# Mutating a minibinder against a CopG family regulator

The target, a CopG family transcriptional regulator from Actinomycetota: MSTSIRISDATSRWLSERASREGTSAQVLLNRLIREGVAQLEHPGIVFRGPIGDRRAALAAGPDVWEIVARLQELDGPVERRIAVLSAQSDLHSRKIELAVAYAREHGSEIGARIGRNRESTETAQRGLGTRMQPAAETYGRHALEGRAEG

The starting design, a 91-residue helical minibinder: NEFKNEVIKFLEGMIDKVEEKIESADDADKERLYDLLDLLGYLLFFVKNIDKYSKEEIEKRVIKIIKLFRRVIKGMSPEDVIKFYDKYFGQ

The two are predicted to dock like this:
């Protein structure tokens, strides 16, 4: 059973113009915009940024979600205490850190993969990738936070 | 020309197939399937507009296509790539 959705000519033109600027197909962009848009409705305060191949969930006026979760993994104790410590050590209000944690709990494979990529790229043997990593490093964000919170 | 149009039709079909498969895909494969969509969308746009590009722009875009392709297959042996293809796009 196929799904079809009717889009006005004006909306289609906006989509096509944006797709042209990004150098991608309108169909691929449309589905990404819907996916990211729904995620933003479910996680108010989370936005998506970055080019094709490096789209990242982030706080609107703050770091990427994976960065926040990685910092929390370096701390000990229950998650609430770790959030308070990170908030005291940074310009991030604890409520913003909580938004990033909530996103990571729902998107653990995504966030875990990005944390894994960062660890590999900070090793001196790695070249040309910066902070981007493969999704093979799953569960870092969700399970690590939950385990440390309980421990 | 006919070859260009055949490539365009193939890429459009592959995009449709990936989008159909993503919702039911294993969680471990979803990130790779999204990377594949990024590659396919970028490649489709490149093919549609290749006649408009300078040599310098072609080189820039080919480098990005290679980077996107490497992201899709990262960590996979040739056998792994075949298994992945068969799992989602095989008969």
């Amino acid at each position: 059973m196929s799904t079809s959705i009717r889009i006005s000519d004006a909306t289609s033109r906006w989509l096509s113009e944006r797709a042209s600027r990004e150098g991608t197909s309108a169909q691929v962009l449309l589905n990404r915009l819907i996916r990211e848009g729904v995620a933003q409705l479910e996680h108010p305060g989370i936005v998506f940024r970055g080019p094709i191949g490096d789209r990242r969930a982030a706080l609107a006026a703050g770091p990427d979600v994976w960065e926040i979760v990685a910092r929390l993994q370096e701390l000990d104790g229950p998650v609430e205490r770790r959030i308070a410590v990170l908030s005291a050590q940074s310009d991030l209000h604890s409520r913003k850190i909580e938004l990033a944690v909530a996103y990571a709990r729902e998107h653990g494979s995504e966030i875990g993969a990005r944390i894994g990529r960062n660890r590999e790229s900070t090793e001196t043997a790695q070249r040309g990738l910066g902070t981007r990593m493969q999704p093979a490093a799953e569960t870092y964000g969700r399970h690590a936070l939950e385990g440390r919170a309980e421990g | 020309n006919e070859f260009k149009n055949e490539v365009i039709k193939f890429l459009e079909g592959m995009i449709d197939k990936v989008e159909e498969k993503i919702e039911s895909a294993d969680d471990a494969d979803k990130e790779r399937l999204y990377d594949l969509l990024d590659l396919l969308g970028y490649l489709l746009f490149f093919v549609k507009n290749i006649d408009k590009y300078s040599k310098e722009e072609i080189e820039k875009r080919v480098i990005k296509i290679i980077k996107l392709f490497r992201r899709v297959i990262k960590g996979m042996s040739p056998e792994d790539v075949i298994k992945f293809y068969d799992k989602y796009f095989g008969q």

The binder's first helix meets target Gln27, Val28 and Asn31. Its second runs past target Ser20, the Gly23–Ser25 loop, Arg35 and Glu110, and joins the third in contacting a loop bearing target Ile52 and Gly53. All structures and binding effects here are model predictions, and experiments might show something different.

## Round 1: Glu31Val/Gly41Ala

Binder Glu31 lies against the like-charged target Glu110, while binder Gly41 makes a backbone-to-backbone hydrogen bond with target Ser25. What happens if both become small hydrophobic residues?

Prediction: Affinity is expected to fall sharply, and no reliable pose emerges. Even a methyl group may crowd the close backbone approach at 41, though the valine could also be responsible. The starting design remains the running best.

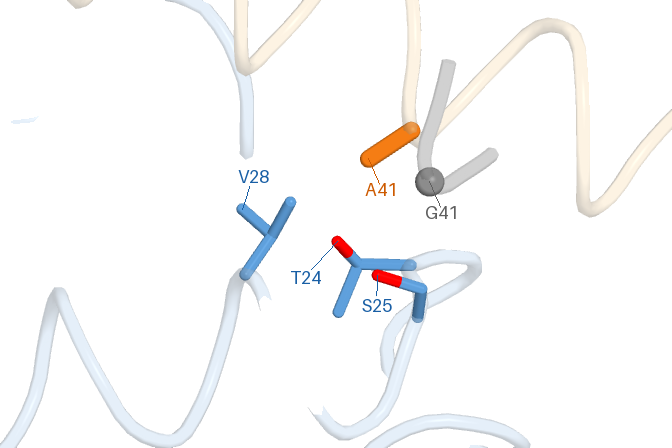
Gly41Ala near target Thr24, Ser25 and Val28, with the old side chain gray, the new one orange and target residues blue. Throughout, dashed lines are the polar contacts of just the one model drawn; the text follows the consensus of the predictions, so the two can differ.

## Round 2: Gly41Trp/Phe45Trp

One helical turn beyond Gly41 and its bond to target Ser25, binder Phe45 rests on target Ser20, Gly23 and Thr24. How do two tryptophans fare here?

Prediction: The variant underperforms badly in silico, and its placement is uncertain. Two bulky indole rings plausibly hold the helix away from the target loop.

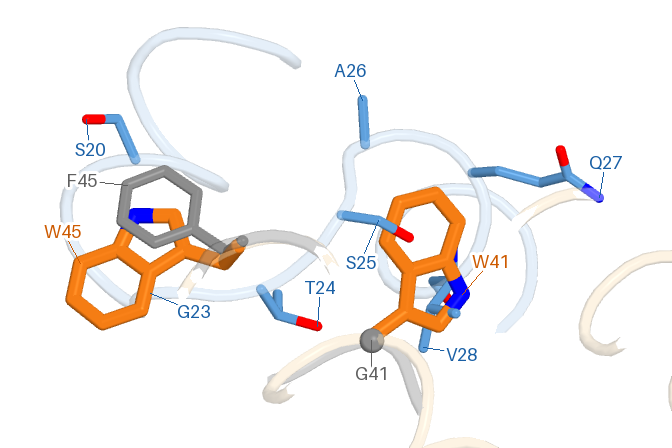
Gly41Trp/Phe45Trp, overlaid on the earlier pose, beside target Ser20 and Gly23 through Val28.

## Round 3: Tyr42His/Gly75Val

Binder Tyr42 only grazes target Glu22, Gly23, Thr24 and Ile52, and binder Gly75, in a loop, has no lasting target contact. What does changing them do?

Prediction: The pair is predicted to diminish binding greatly, leaving no dependable pose. Such sparse contacts do not explain the loss. Valine might strain a loop that relies on glycine's flexibility.

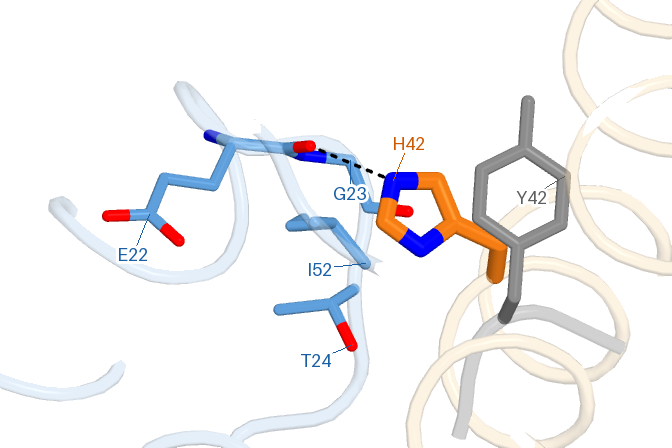
Tyr42His near target Glu22, Gly23, Thr24 and Ile52.

## Round 4: Glu31Lys/Phe45Ile

Lysine reverses the binder's charge beside target Glu110, and isoleucine replaces the ring covering target Ser20, Gly23 and Thr24. How does this combination compare?

Prediction: Computed affinity decreases steeply, with no convincing complex. A branched side chain may cover the loop less well than a flat ring, hiding any benefit from the charge reversal.

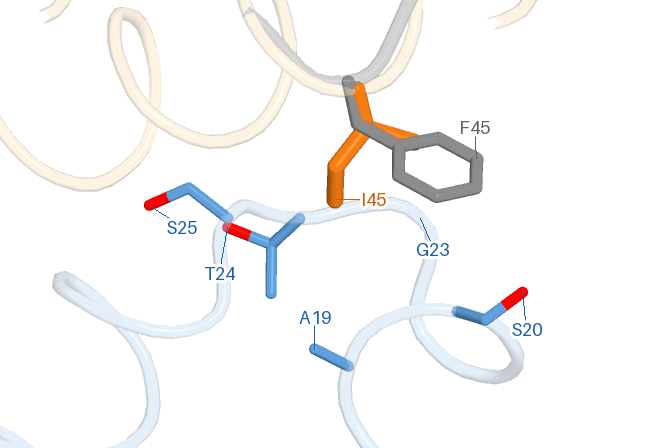
Phe45Ile, overlaid on the earlier pose, near target Ala19, Ser20, Gly23, Thr24 and Ser25.

## Round 5: Leu37Phe/Leu44Ile

Binder Leu37 brushes target Val28, and binder Leu44 leans on target Ser25. What comes of reshaping these hydrophobic side chains?

Prediction: The variant underperforms the running best in silico, though less severely than the previous ones. Phe37 reaches target Asn31, while Ile44 hardly meets Ser25. The new contact may not compensate for looser packing at 44.

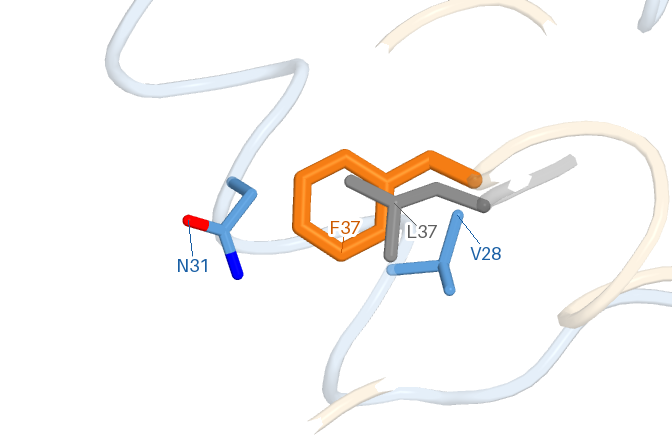
Leu37Phe beside target Val28 and Asn31.

## Round 6: Asp38Gln/Lys74Arg

Binder Asp38 touches target Ile52 and hydrogen-bonds to the backbone of target Gly53. Binder Lys74 has no consistent partner on the target. What if both grow larger?

Prediction: The mutations are expected to reduce affinity greatly, and the binder finds no clear placement. Since Lys74 keeps its charge, the likelier cause is a longer, neutral residue at 38 fitting the loop poorly.

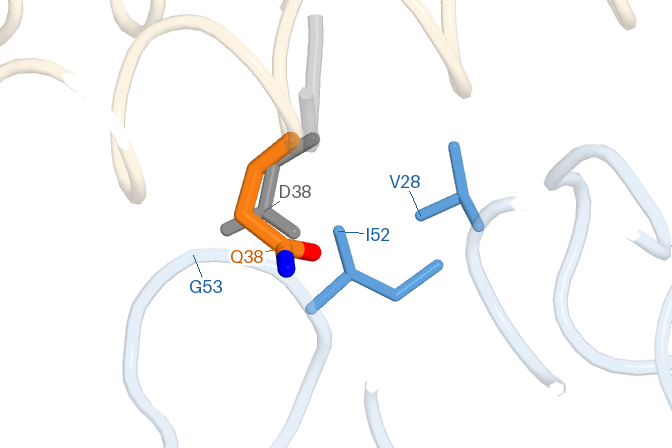
Asp38Gln near target Val28, Ile52 and Gly53.

## Round 7: Glu31Ser/Asp38Asn

Serine shortens the binder side chain facing target Glu110. Asparagine keeps roughly the shape of Asp38 against target Ile52 and Gly53. What does neutralizing both acids do?

Prediction: Modelled affinity falls a long way, and the pose is unresolved. The charge at 38 may matter as well as its length, or serine may give up useful packing.

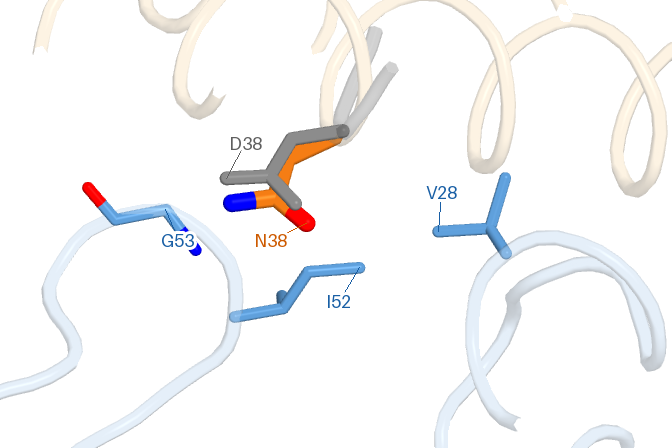
Asp38Asn beside target Val28, Ile52 and Gly53.

## Round 8: Ile15Asn

In the binder's first helix, Ile15 nestles against target Gln27 and Val28. How does a polar side chain of similar size behave?

Prediction: This single mutation is predicted to diminish binding drastically, with no trustworthy pose. An amide is costly to bury without hydrogen-bond partners, so the spot beside Val28 probably needs a hydrophobic residue.

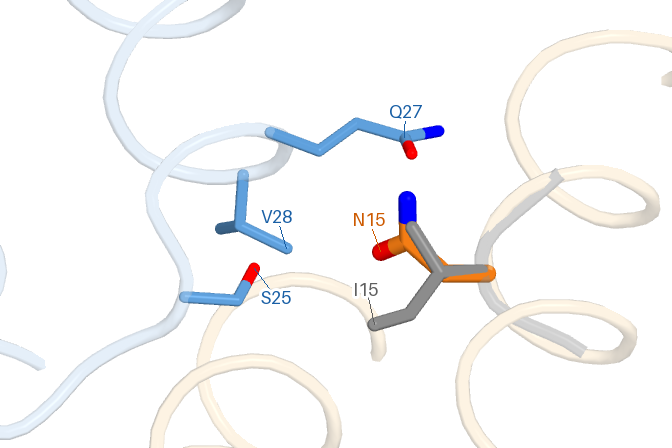
Ile15Asn, overlaid on the earlier pose, near target Ser25, Gln27 and Val28.

## Round 9: Asp16Leu/Asp38Asn

Binder Asp16 hydrogen-bonds to target Gln27, as binder Asp38 does to the target Gly53 backbone. What follows when they become leucine and asparagine?

Prediction: Computed affinity decreases greatly, and no settled pose appears. Leucine's side chain cannot make the bond to Gln27, but Asn38 also features in an earlier loss, so either could be at fault.

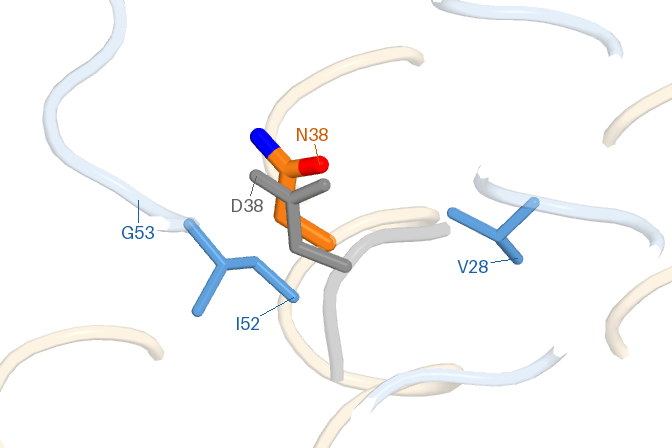
Asp38Asn with target Val28, Ile52 and Gly53.

## Round 10: Phe45Asp

Binder Phe45 spans target Ser20, Gly23 and Thr24. What happens with a short acid in place of the ring?

Prediction: Expected affinity falls heavily. Asp45 still touches Gly23 and Thr24 but misses Ser20, and the backbone bond between binder Gly41 and target Ser25 disappears. The ring therefore seems both to cover the loop and to seat the helix for that bond.

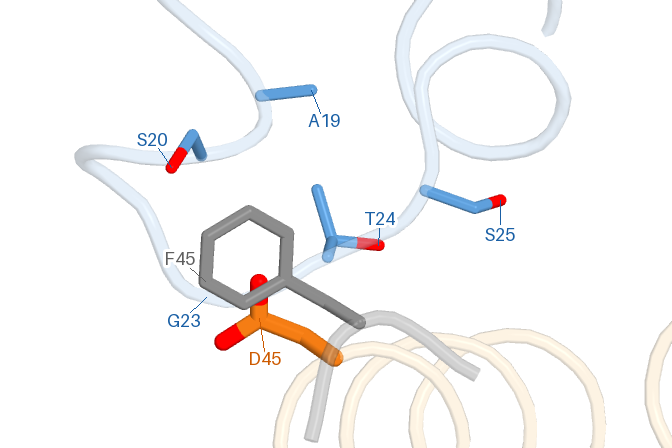
Phe45Asp near target Ala19, Ser20, Gly23, Thr24 and Ser25.

## Round 11: Arg71Asn/Ile73Thr

Binder Arg71 hydrogen-bonds to the target Gly53 backbone and sits near the positive target Arg117. Binder Ile73 makes no regular target contact. How do two small polar replacements fare?

Prediction: The variant outperforms the starting design in silico and becomes the running best. Asn71 keeps the bond to Gly53 without bringing a positive charge to Arg117, while Thr73 stays out of the interface. Relief of repulsion is the likely reason, although the threonine's share is unknown.

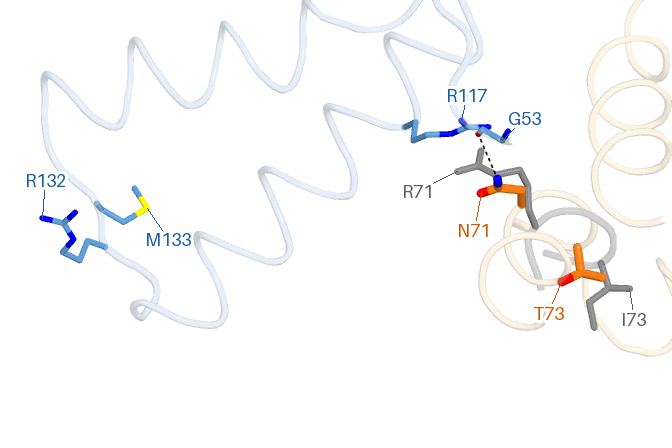
Arg71Asn/Ile73Thr with target Gly53, Arg117, Arg132 and Met133.

## Round 12: Gly41Gln

Binder Gly41 bonds to target Ser25 through its backbone. What does adding a flexible, polar side chain do?

Prediction: Modelled affinity decreases dramatically, and the complex loses any definite pose. Gly41 is changed alone here, and the result agrees with the alanine and tryptophan variants. There appears to be no room for a side chain.

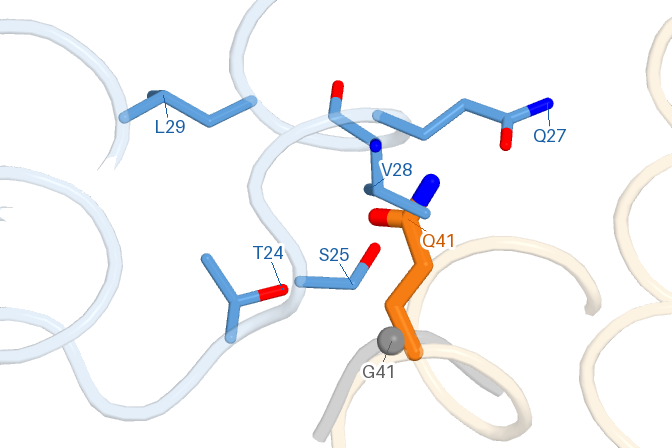
Gly41Gln, overlaid on the earlier pose, near target Thr24, Ser25, Gln27, Val28 and Leu29.

## Round 13: Asp16Gln/Asn71Asp

Binder Asp16 bonds to target Gln27, and binder Asn71 to the target Gly53 backbone. What if the acid becomes an amide and the amide an acid?

Prediction: The exchange is expected to reduce affinity severely, with no credible placement. Charge alone does not explain this, since Asp71 should suit the nearby target Arg117. Perhaps Gly53 needs a hydrogen-bond donor, which arginine and asparagine offer and aspartate lacks, or glutamine is too long at 16.

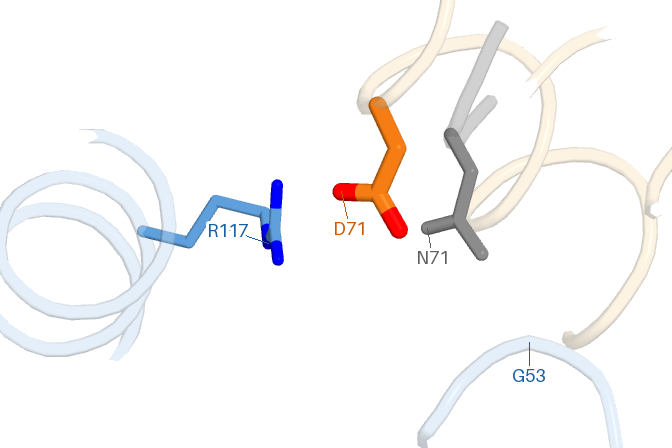
Asn71Asp beside target Gly53 and Arg117.

## Round 14: Glu31Gln

Binder Glu31 now touches target Ser109 as well as the acidic target Glu110. What happens when its charge goes and its shape stays?

Prediction: Computed affinity rises, making this the running best. Gln31 forms a backbone hydrogen bond to Ser109 and fits against target Ser109, Glu110 and Ala113. Binder Asp27 also gains a backbone bond to Ser109 and binder Asn71 meets target Arg117, though binder Asp38 loses its bond to target Gly53.

Removing the repulsion probably lets the helix settle closer. Valine, lysine and serine also removed the acid, but they differ in shape and each came with a second mutation that may have caused the loss.

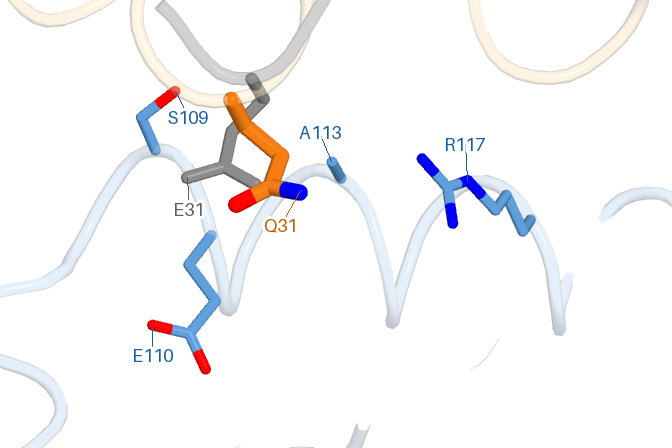
Glu31Gln with target Ser109, Glu110, Ala113 and Arg117.

## Round 15: Glu19Leu/Lys74Tyr

Binder Glu19 rests on target Gln27 and hydrogen-bonds to it and to target Asn31. Binder Lys74 by now touches target Arg117 and forms a salt bridge with target Glu120. How do leucine and tyrosine compare with these charged residues?

Prediction: The pair is predicted to boost binding and is carried forward. Leu19 presses against Gln27 and Asn31, and Tyr74 lies across target Ala113, Gly116 and Arg117. Added packing may outweigh the lost polar bonds, which compete with water, but neither mutation can be credited separately.

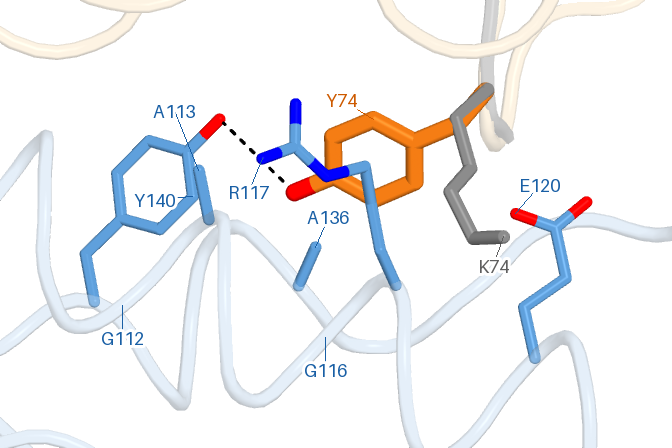
Lys74Tyr, with the earlier binder overlaid on the variant's pose, near target Gly112, Ala113, Gly116, Arg117, Glu120, Ala136 and Tyr140.

## The overall best: Glu19Leu/Glu31Gln/Arg71Asn/Ile73Thr/Lys74Tyr

This design far outperforms the start in silico, and its interface is modelled with confidence.

Its sequence: NEFKNEVIKFLEGMIDKVLEKIESADDADKQRLYDLLDLLGYLLFFVKNIDKYSKEEIEKRVIKIIKLFRNVTYGMSPEDVIKFYDKYFGQ

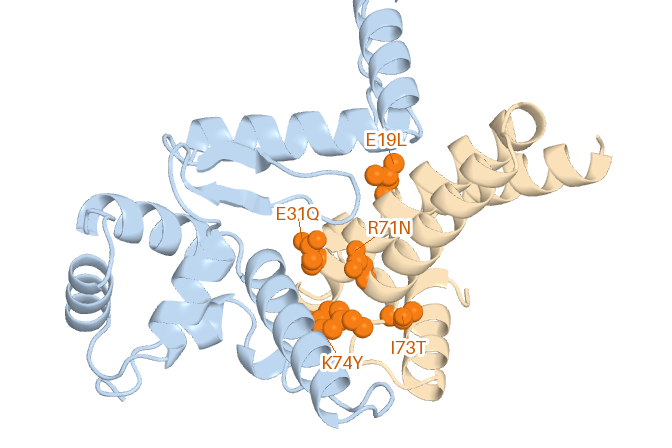
The final complex, with the target pale blue, the binder pale orange and the side chains that differ from the start as orange spheres.

## What this target wants from a binder

The predictions most clearly favor glycine at binder position 41, for the backbone bond to target Ser25, with phenylalanine at 45 covering the adjacent loop and a hydrophobic residue at 15 against target Val28.

Along the target helix from Ser109 to Arg117, they favor neutral glutamine at binder position 31. With support only from paired mutations, they also favor tyrosine at 74, asparagine at 71 bonding to target Gly53, and leucine at 19 against target Gln27 and Asn31. Aspartates at 16 and 38 seem worth keeping, though neither is changed alone.

The final model also places binder Tyr34 against target Arg35, binder Asp35 in a salt bridge with target Arg117, and binder Lys64 and Leu68 against target Ile52. No round tests these positions.

The predictions argue against any side chain at 41, a polar residue at 15, a short acid at 45, and like charges facing target Glu110 or, less certainly, Arg117.